# Shaping a minibinder against the face of a barrel

A phenylalanine lies among the strands of this site, offering a broad, water-repelling ring to any partner. It belongs to the target, an allene oxide cyclase barrel-like domain-containing protein from Nonomuraea, which was paired here with a 76-residue minibinder. Nothing was measured: the structures were predicted, and every effect on binding was a computational judgment of the modelled interface.

Target sequence: MRKLALAAALTLTCAAVPASASTGGKCVTFANLSEHVTITTVVPGDPTTRVGEYGKSHSDFYDAAGKLVGTEEGQFVVYASADGKPFELFQYTSKIAGGTTFGGANISILNVISGGTTSMTAVGTGGWLRGKVGTRDFVFVGRPAPDQTRFTTTITLCG

Starting binder: MEEYIFEVKSTKDIKRIKARLIKYDDDYYLEYEIEFKDGRKIKFFFKLGNSESLAKLVFEIIKNELKSMGVKYEEE

The two are predicted to dock like this:
Amino acid sequence: MRKLALAAALTLTCAAVPASASTGGKCVTFANLSEHVTITTVVPGDPTTRVGEYGKSHSDFYDAAGKLVGTEEGQFVVYASADGKPFELFQYTSKIAGGTTFGGANISILNVISGGTTSMTAVGTGGWLRGKVGTRDFVFVGRPAPDQTRFTTTITLCG
Amino acid sequence: MEEYIFEVKSTKDIKRIKARLIKYDDDYYLEYEIEFKDGRKIKFFFKLGNSESLAKLVFEIIKNELKSMGVKYEEE
């Protein structure tokens, strides 16, 4: 269970980093950002299941003071697992606090809408974050418009 | 250029995912091509920047994510 093993790391990446988790390097954490997502559908999927949908996302990340601290561009395709459950193959590039990151995951859409934590790999690709590796975790907060979604998002990069 | 091709067994509707690490000029790119069982294809690109070692690290992470879909794969 690679994500469940990293779920222990997810526990480590949320508000605090236990000392035992830092044996491999120092971490920086952008905790509990308010993420505002706008989705643009490029190819519509099945009207019932969304399967086959290809879209793009833009996110703005706000800190607790409401200051814009980062942005993200992503692309996704919706597919169904063998047992018919909807998943999203998602890849993203983010800019945050003067650095850049890349990552993605196979996202369980049902886990997202049920309020579960979804974890994605994050790799620092530029600026002072370059070479760090970690996670980008998010939890669904709400959907104020059909093309707008809100998450609480934590990004932790170590190394 | 590295290319990683998956036959996806764990989904109802995806037949194949091809992921490619491409170098163009001084930059590296990730290219996805997703083929559905009904014949539709979707292709998209992400720019990864100019570091070969970081681009290869990203590509290894991508390969591991795709393997987690319970798929058979080929490498070129």

That ring is the target's Phe102. Each variant changed the binder and was compared with the reference, the best design up to that point.

## The binder's strands and helix

The first variant put aspartate in place of Ser10, whose backbone hydrogen-bonded to the target's Ala82, and isoleucine in place of Phe44, which lay against the target's Tyr54 and Gln75. It was predicted to be the weaker binder. No reliable pose emerged; losing the flat ring may have hurt, but so may the added charge.

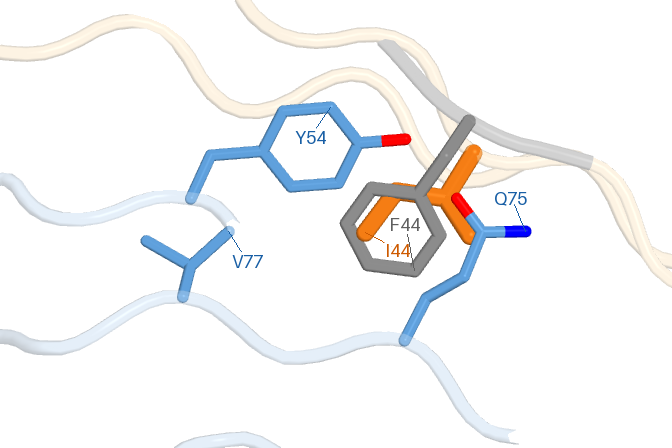
Isoleucine in place of Phe44 near the target's Tyr54, Gln75 and Val77, with the old side chain gray, the new one orange and target residues blue. Here and below, any dashes link polar atoms that lie close in one sampled model; the text follows the consensus of the predictions, so the two can differ.

Next came leucine in place of Phe36, which touched the target's Gly52 and Val77. Predicted binding worsened. The binder could not be placed with confidence, suggesting that this spot needed the ring's size or shape as well as its greasiness.

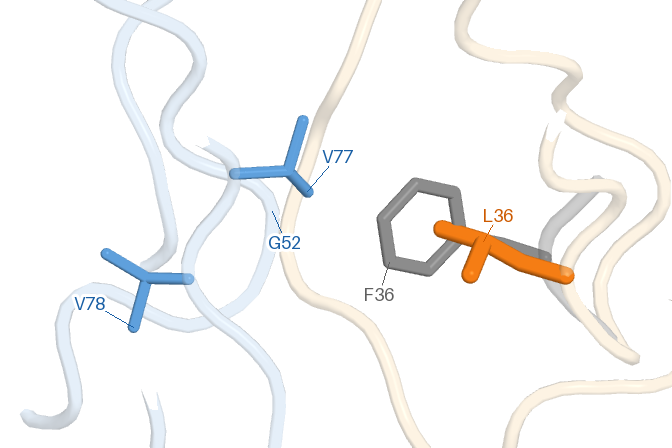
Leucine in place of Phe36, overlaid on the earlier pose, beside the target's Gly52, Val77 and Val78.

Another variant combined tryptophan in place of Lys9, which had no consistent contact, threonine in place of Phe36, and methionine in place of Val58, which met the target's Phe102 and Val123. Modelled affinity fell. The pose was uncertain, and losing Phe36 was a plausible but unisolated cause.

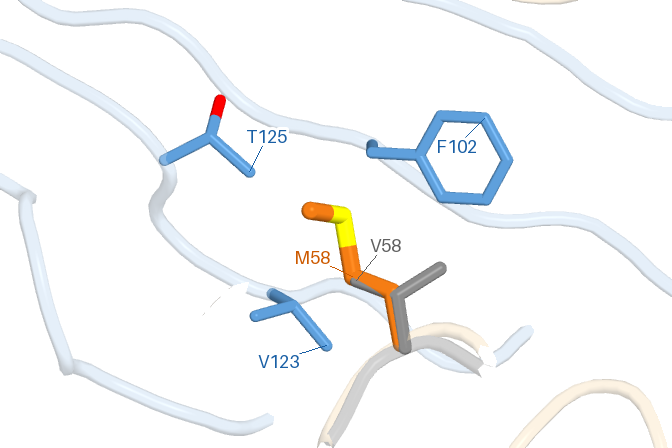
Methionine in place of Val58, overlaid on the earlier pose, near the target's Phe102, Val123 and Thr125.

Glutamine in place of Ile62, which rested on the target's Phe102, came with serine in place of Met69, which touched the target's Tyr79 and Asn106. This variant was predicted to bind worse. It found no convincing pose, perhaps because both changes made oily contacts polar.

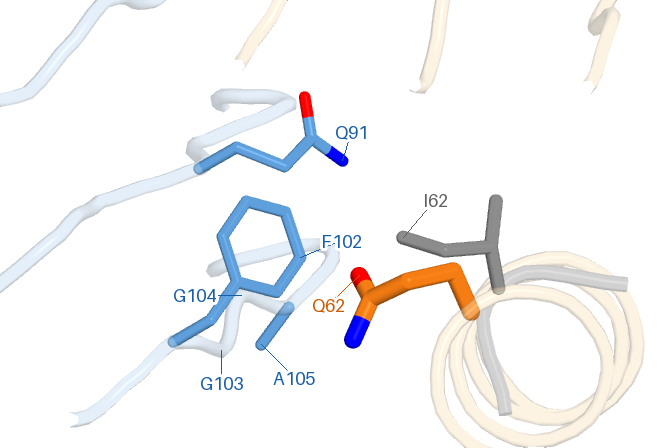
Glutamine in place of Ile62 near the target's Gln91, Phe102 and Ala105.

## The loop and the helix end

Tyrosine in place of Lys12, which had backbone hydrogen bonds with the target's Ala80 and Ser81, accompanied valine in place of Ile42, a neighbor of the target's Tyr54. The predicted binding was neither stronger nor weaker. Val42 kept its contact, while Tyr12 lay along the target's loop without those bonds, possibly trading them for packing.

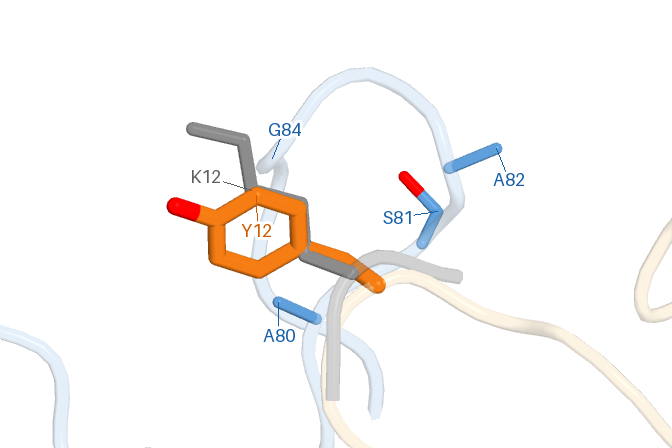
Tyrosine in place of Lys12 beside the target's Ala80, Ser81 and Ala82.

Valine in place of Glu65, which had a backbone hydrogen bond with the target's Asn106, was paired with lysine in place of Met69. Computed binding worsened sharply. No dependable pose remained; valine suits helices poorly, and lysine put a charge on a packing site.

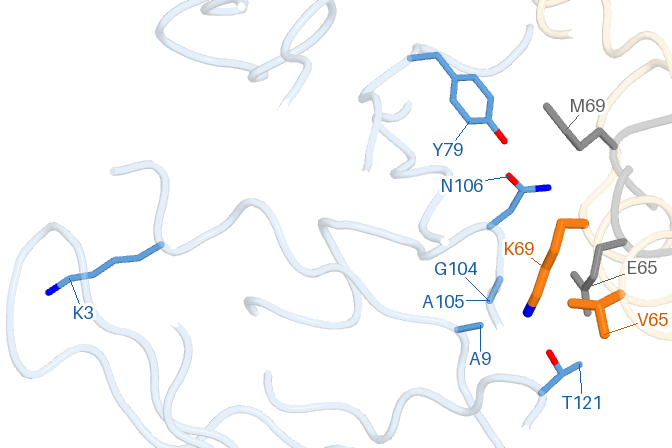
Valine in place of Glu65 and lysine in place of Met69 near the target's Tyr79, Ala105 and Asn106.

Then came glutamine in place of Glu65 and serine in place of Phe46, whose ring touched the target's Gly74, Gln75, Gln91, Tyr92 and Phe102. Predicted affinity rose greatly, and this became the reference. Ser46 hydrogen-bonded to the target's Gln91, and Gln65 added a bond to the backbone of the target's Ala105. Serine may have relieved crowding, and glutamine can donate hydrogen bonds where glutamate cannot, but neither change was tested alone.

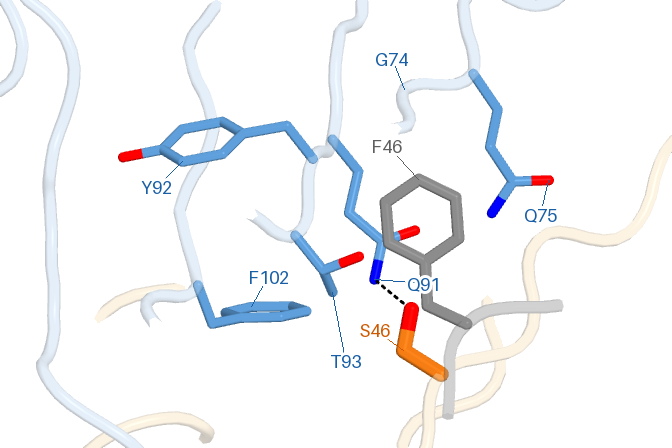
Serine in place of Phe46 among the target's Gln75, Gln91 and Phe102.

The next variant had glycine in place of Lys12, still backbone-bonded to the target's Ala80, and alanine in place of Phe36, still against the target's Val77. It was expected to bind far worse. Neither new residue held a contact, and the binder's Ser10 and Thr11 lost theirs too. Glycine may have loosened the loop while alanine left a gap.

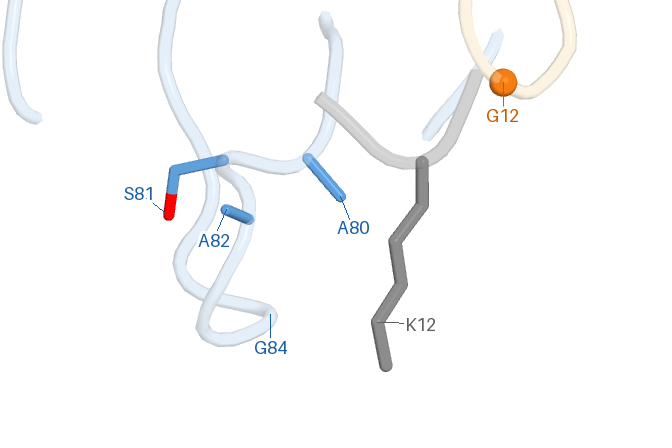
Glycine in place of Lys12 beside the target's Ala80, Ala82 and Gly84.

## Around the target's Leu89 and Val133

One variant put methionine in place of Tyr32, tyrosine in place of Leu57 and alanine in place of Ile61. The old residues had respectively touched the target's Leu89, grazed Val133 and met Thr121. It was predicted to be a much stronger binder and became the reference. Met32 lay against the target's Leu89 and Gln91, Tyr57 covered the target's Val123 and Val133 and hydrogen-bonded to its Cys14 backbone, and Ala61 made no lasting contact. Alanine may have made room for the ring one helical turn away, though the credit could not be divided.

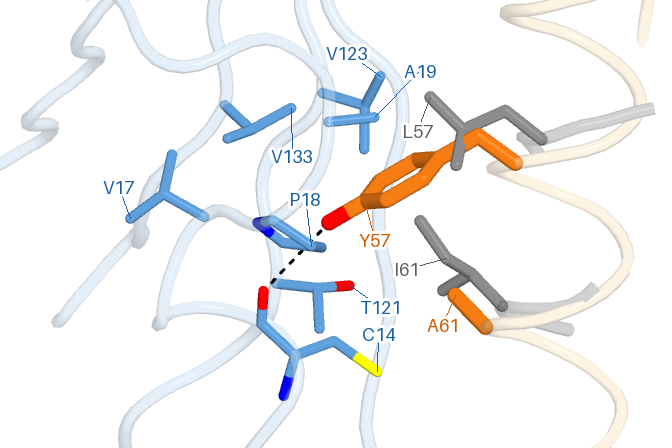
Tyrosine in place of Leu57 and alanine in place of Ile61 near the target's Cys14, Thr121, Val123 and Val133.

Histidine in place of Met32 altered that new contact with the target's Leu89 and Gln91. Modelled binding worsened. His32 hydrogen-bonded to Gln91 but no longer packed against either, and the bond apparently could not repay the loss.

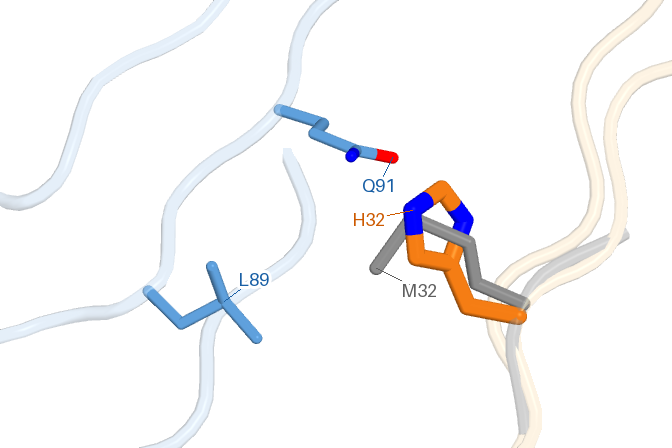
Histidine in place of Met32 beside the target's Leu89 and Gln91.

Phenylalanine in place of Met32 came with tyrosine in place of Asp13, which touched the target's Tyr79 and hydrogen-bonded to its Ala80 backbone. Computed affinity dropped steeply. With no trustworthy pose, crowding by either ring remained only a guess.

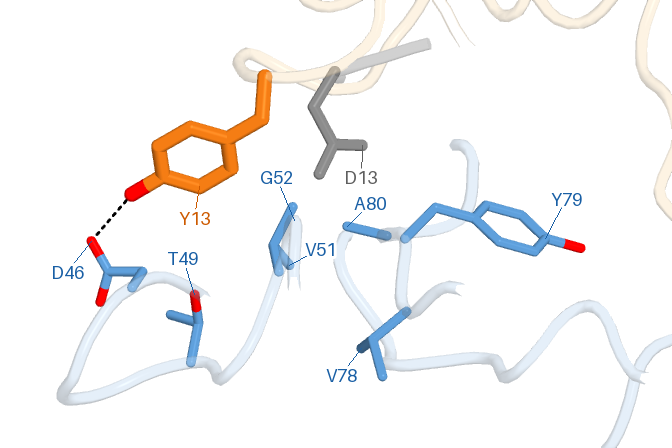
Tyrosine in place of Asp13 near the target's Val51, Tyr79 and Ala80.

## The rim of the interface

Lysine in place of Ile17, which brushed the target's Leu89, was combined with methionine in place of Glu75, which had no regular partner. The variant was predicted to bind far worse. Lys17 made no stable contact and Met75 only skimmed the target's Asn111, yet the binder shifted and its loop lost backbone bonds to the target's Ala80 and Ala82. Lysine may have disturbed the binder's own packing.

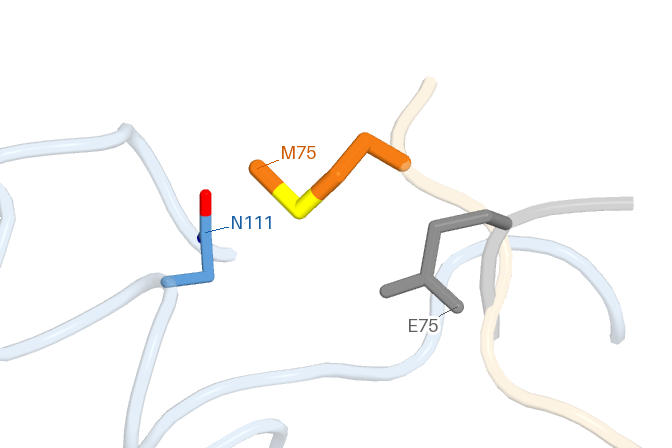
Methionine in place of Glu75 near the target's Asn111, with the old binder overlaid on the new pose.

Alanine in place of Ser51 changed a residue just within reach of the target's Arg130. Predicted binding was about as strong as before. Alanine was equally marginal there, so the hydroxyl probably mattered little.

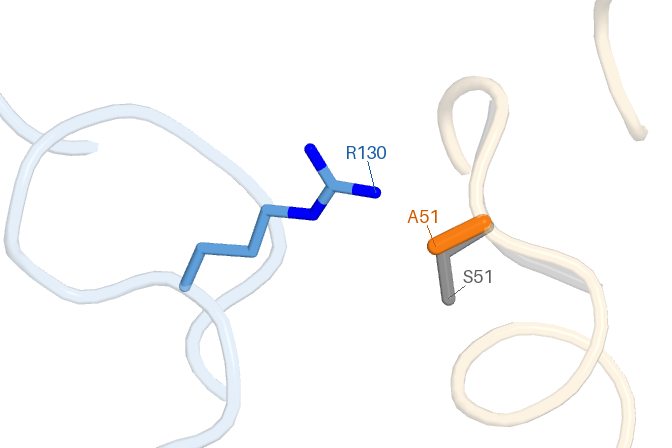
Alanine in place of Ser51 near the target's Arg130.

Threonine in place of Asp13 revisited the contact with the target's Tyr79 and Ala80. Predicted binding improved, making this the reference. Thr13 kept the bond to Ala80's backbone but not the Tyr79 contact, and the binder's Ile34 regained contact with the target's Val77. A small, neutral side chain may have been easier to bury than a charged one.

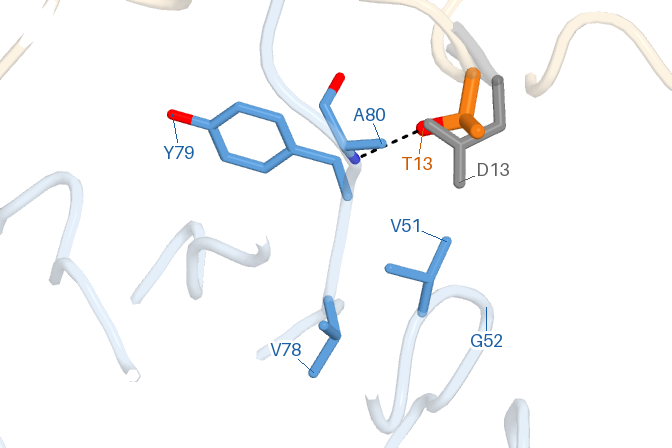
Threonine in place of Asp13 near the target's Val51, Tyr79 and Ala80.

Asparagine in place of Lys43, which grazed the target's Tyr54 and Gln75, joined aspartate in place of Asn50, which hydrogen-bonded to the target's Arg130. Modelled affinity hardly moved. Asn43 stayed peripheral and Asp50 formed a salt bridge with Arg130, perhaps too exposed to water to add much.

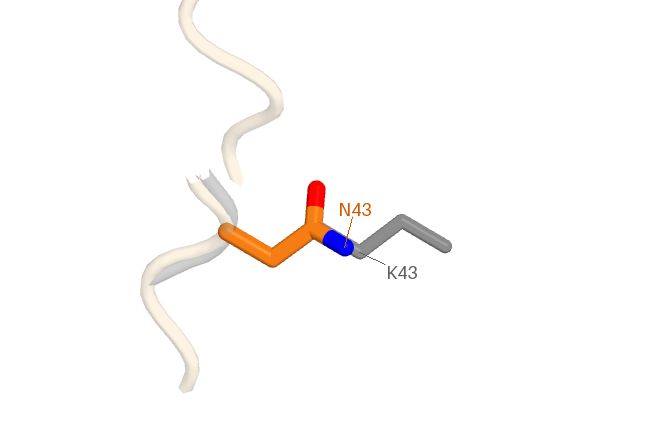
Asparagine in place of Lys43, with no target residue near enough to draw.

## The aliphatic contacts

Valine in place of Ile42 returned alongside isoleucine in place of both Leu54 and Val58. The old residues respectively touched the target's Tyr54 and Val77, Arg130 and Gly131, and Phe102 and Val123. The variant was predicted to bind about equally well. All those contacts survived, as might be expected of such similar side chains.

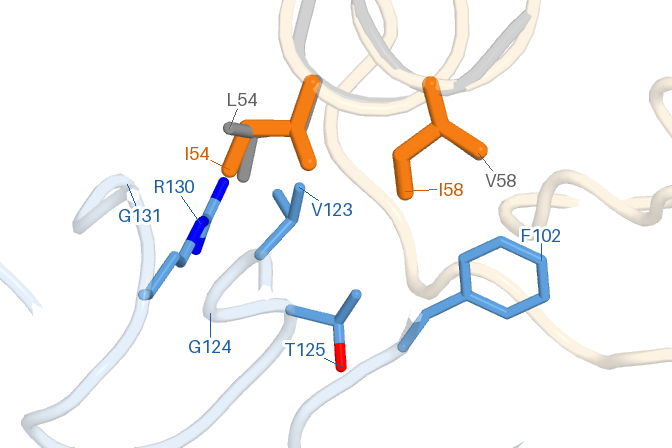
Isoleucine in place of Leu54 and Val58 near the target's Phe102, Val123, Arg130 and Gly131.

Valine in place of Ile42 was then tried alone against the target's Tyr54 and Val77. The computed binding was neither stronger nor weaker. Valine reached the same partners, so isoleucine's extra carbon seemed dispensable.

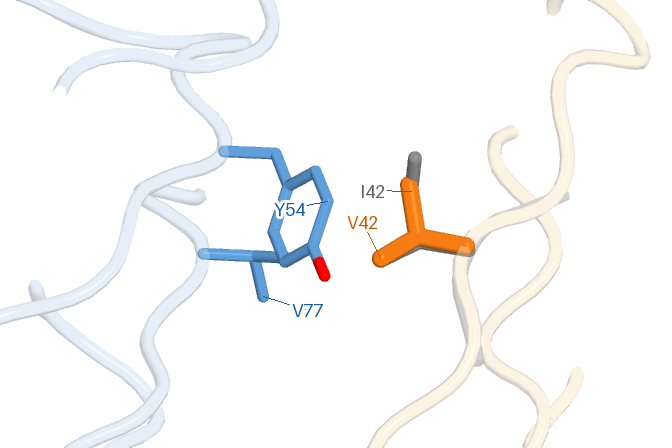
Valine in place of Ile42 beside the target's Tyr54 and Val77.

Aspartate in place of Ser51, near the target's Arg130, came with valine in place of Ile62, which touched the target's Gln91 and Phe102. Predicted binding held steady. Asp51 formed a salt bridge with Arg130, while Val62 kept only Phe102; the effects may have been small or offsetting.

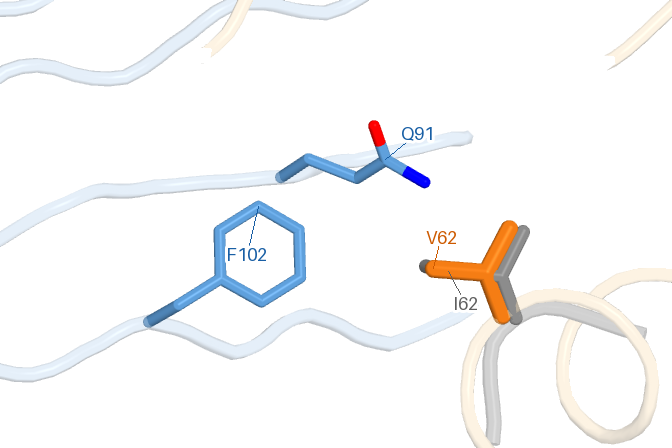
Valine in place of Ile62 beside the target's Gln91 and Phe102.

## The whole interface

The best design was the variant that introduced Thr13, which also carried Met32, Ser46, Tyr57, Ala61 and Gln65. It was predicted to bind far better than the starting binder, with a confidently modelled interface.

Final binder: MEEYIFEVKSTKTIKRIKARLIKYDDDYYLEMEIEFKDGRKIKFFSKLGNSESLAKYVFEAIKNQLKSMGVKYEEE

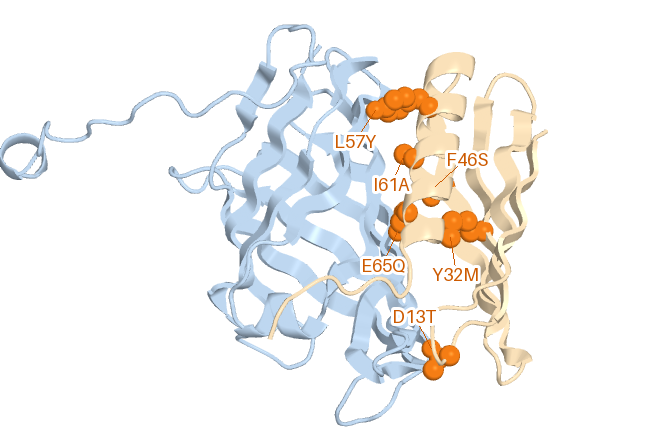
The final complex, with the target pale blue, the binder pale orange and side chains that differ from the start as orange spheres.

The predictions favored hydrophobic cover for the target's strands: the binder's Phe36 and Phe44 around the target's Val77, flexible Met32 by its Gln91, and Met69 on its Tyr79 and Leu89. Branched aliphatic residues suited binder positions 42, 54, 58 and 62, the last two covering the target's Phe102. Tyr57 over the target's Val123 and Val133 was favored together with Ala61.

Neutral polar residues completed the modelled fit: the binder's Thr13 by the target's Ala80, and the jointly introduced Ser46 by its Gln75 and Gln65 by its Ala105 and Asn106. The models argued against shrinking Phe36, histidine at binder position 32, and variants that unseated the binder's loop at 10–13 or made position 69 polar. Salt bridges to the target's Arg130 brought no clear predicted gain.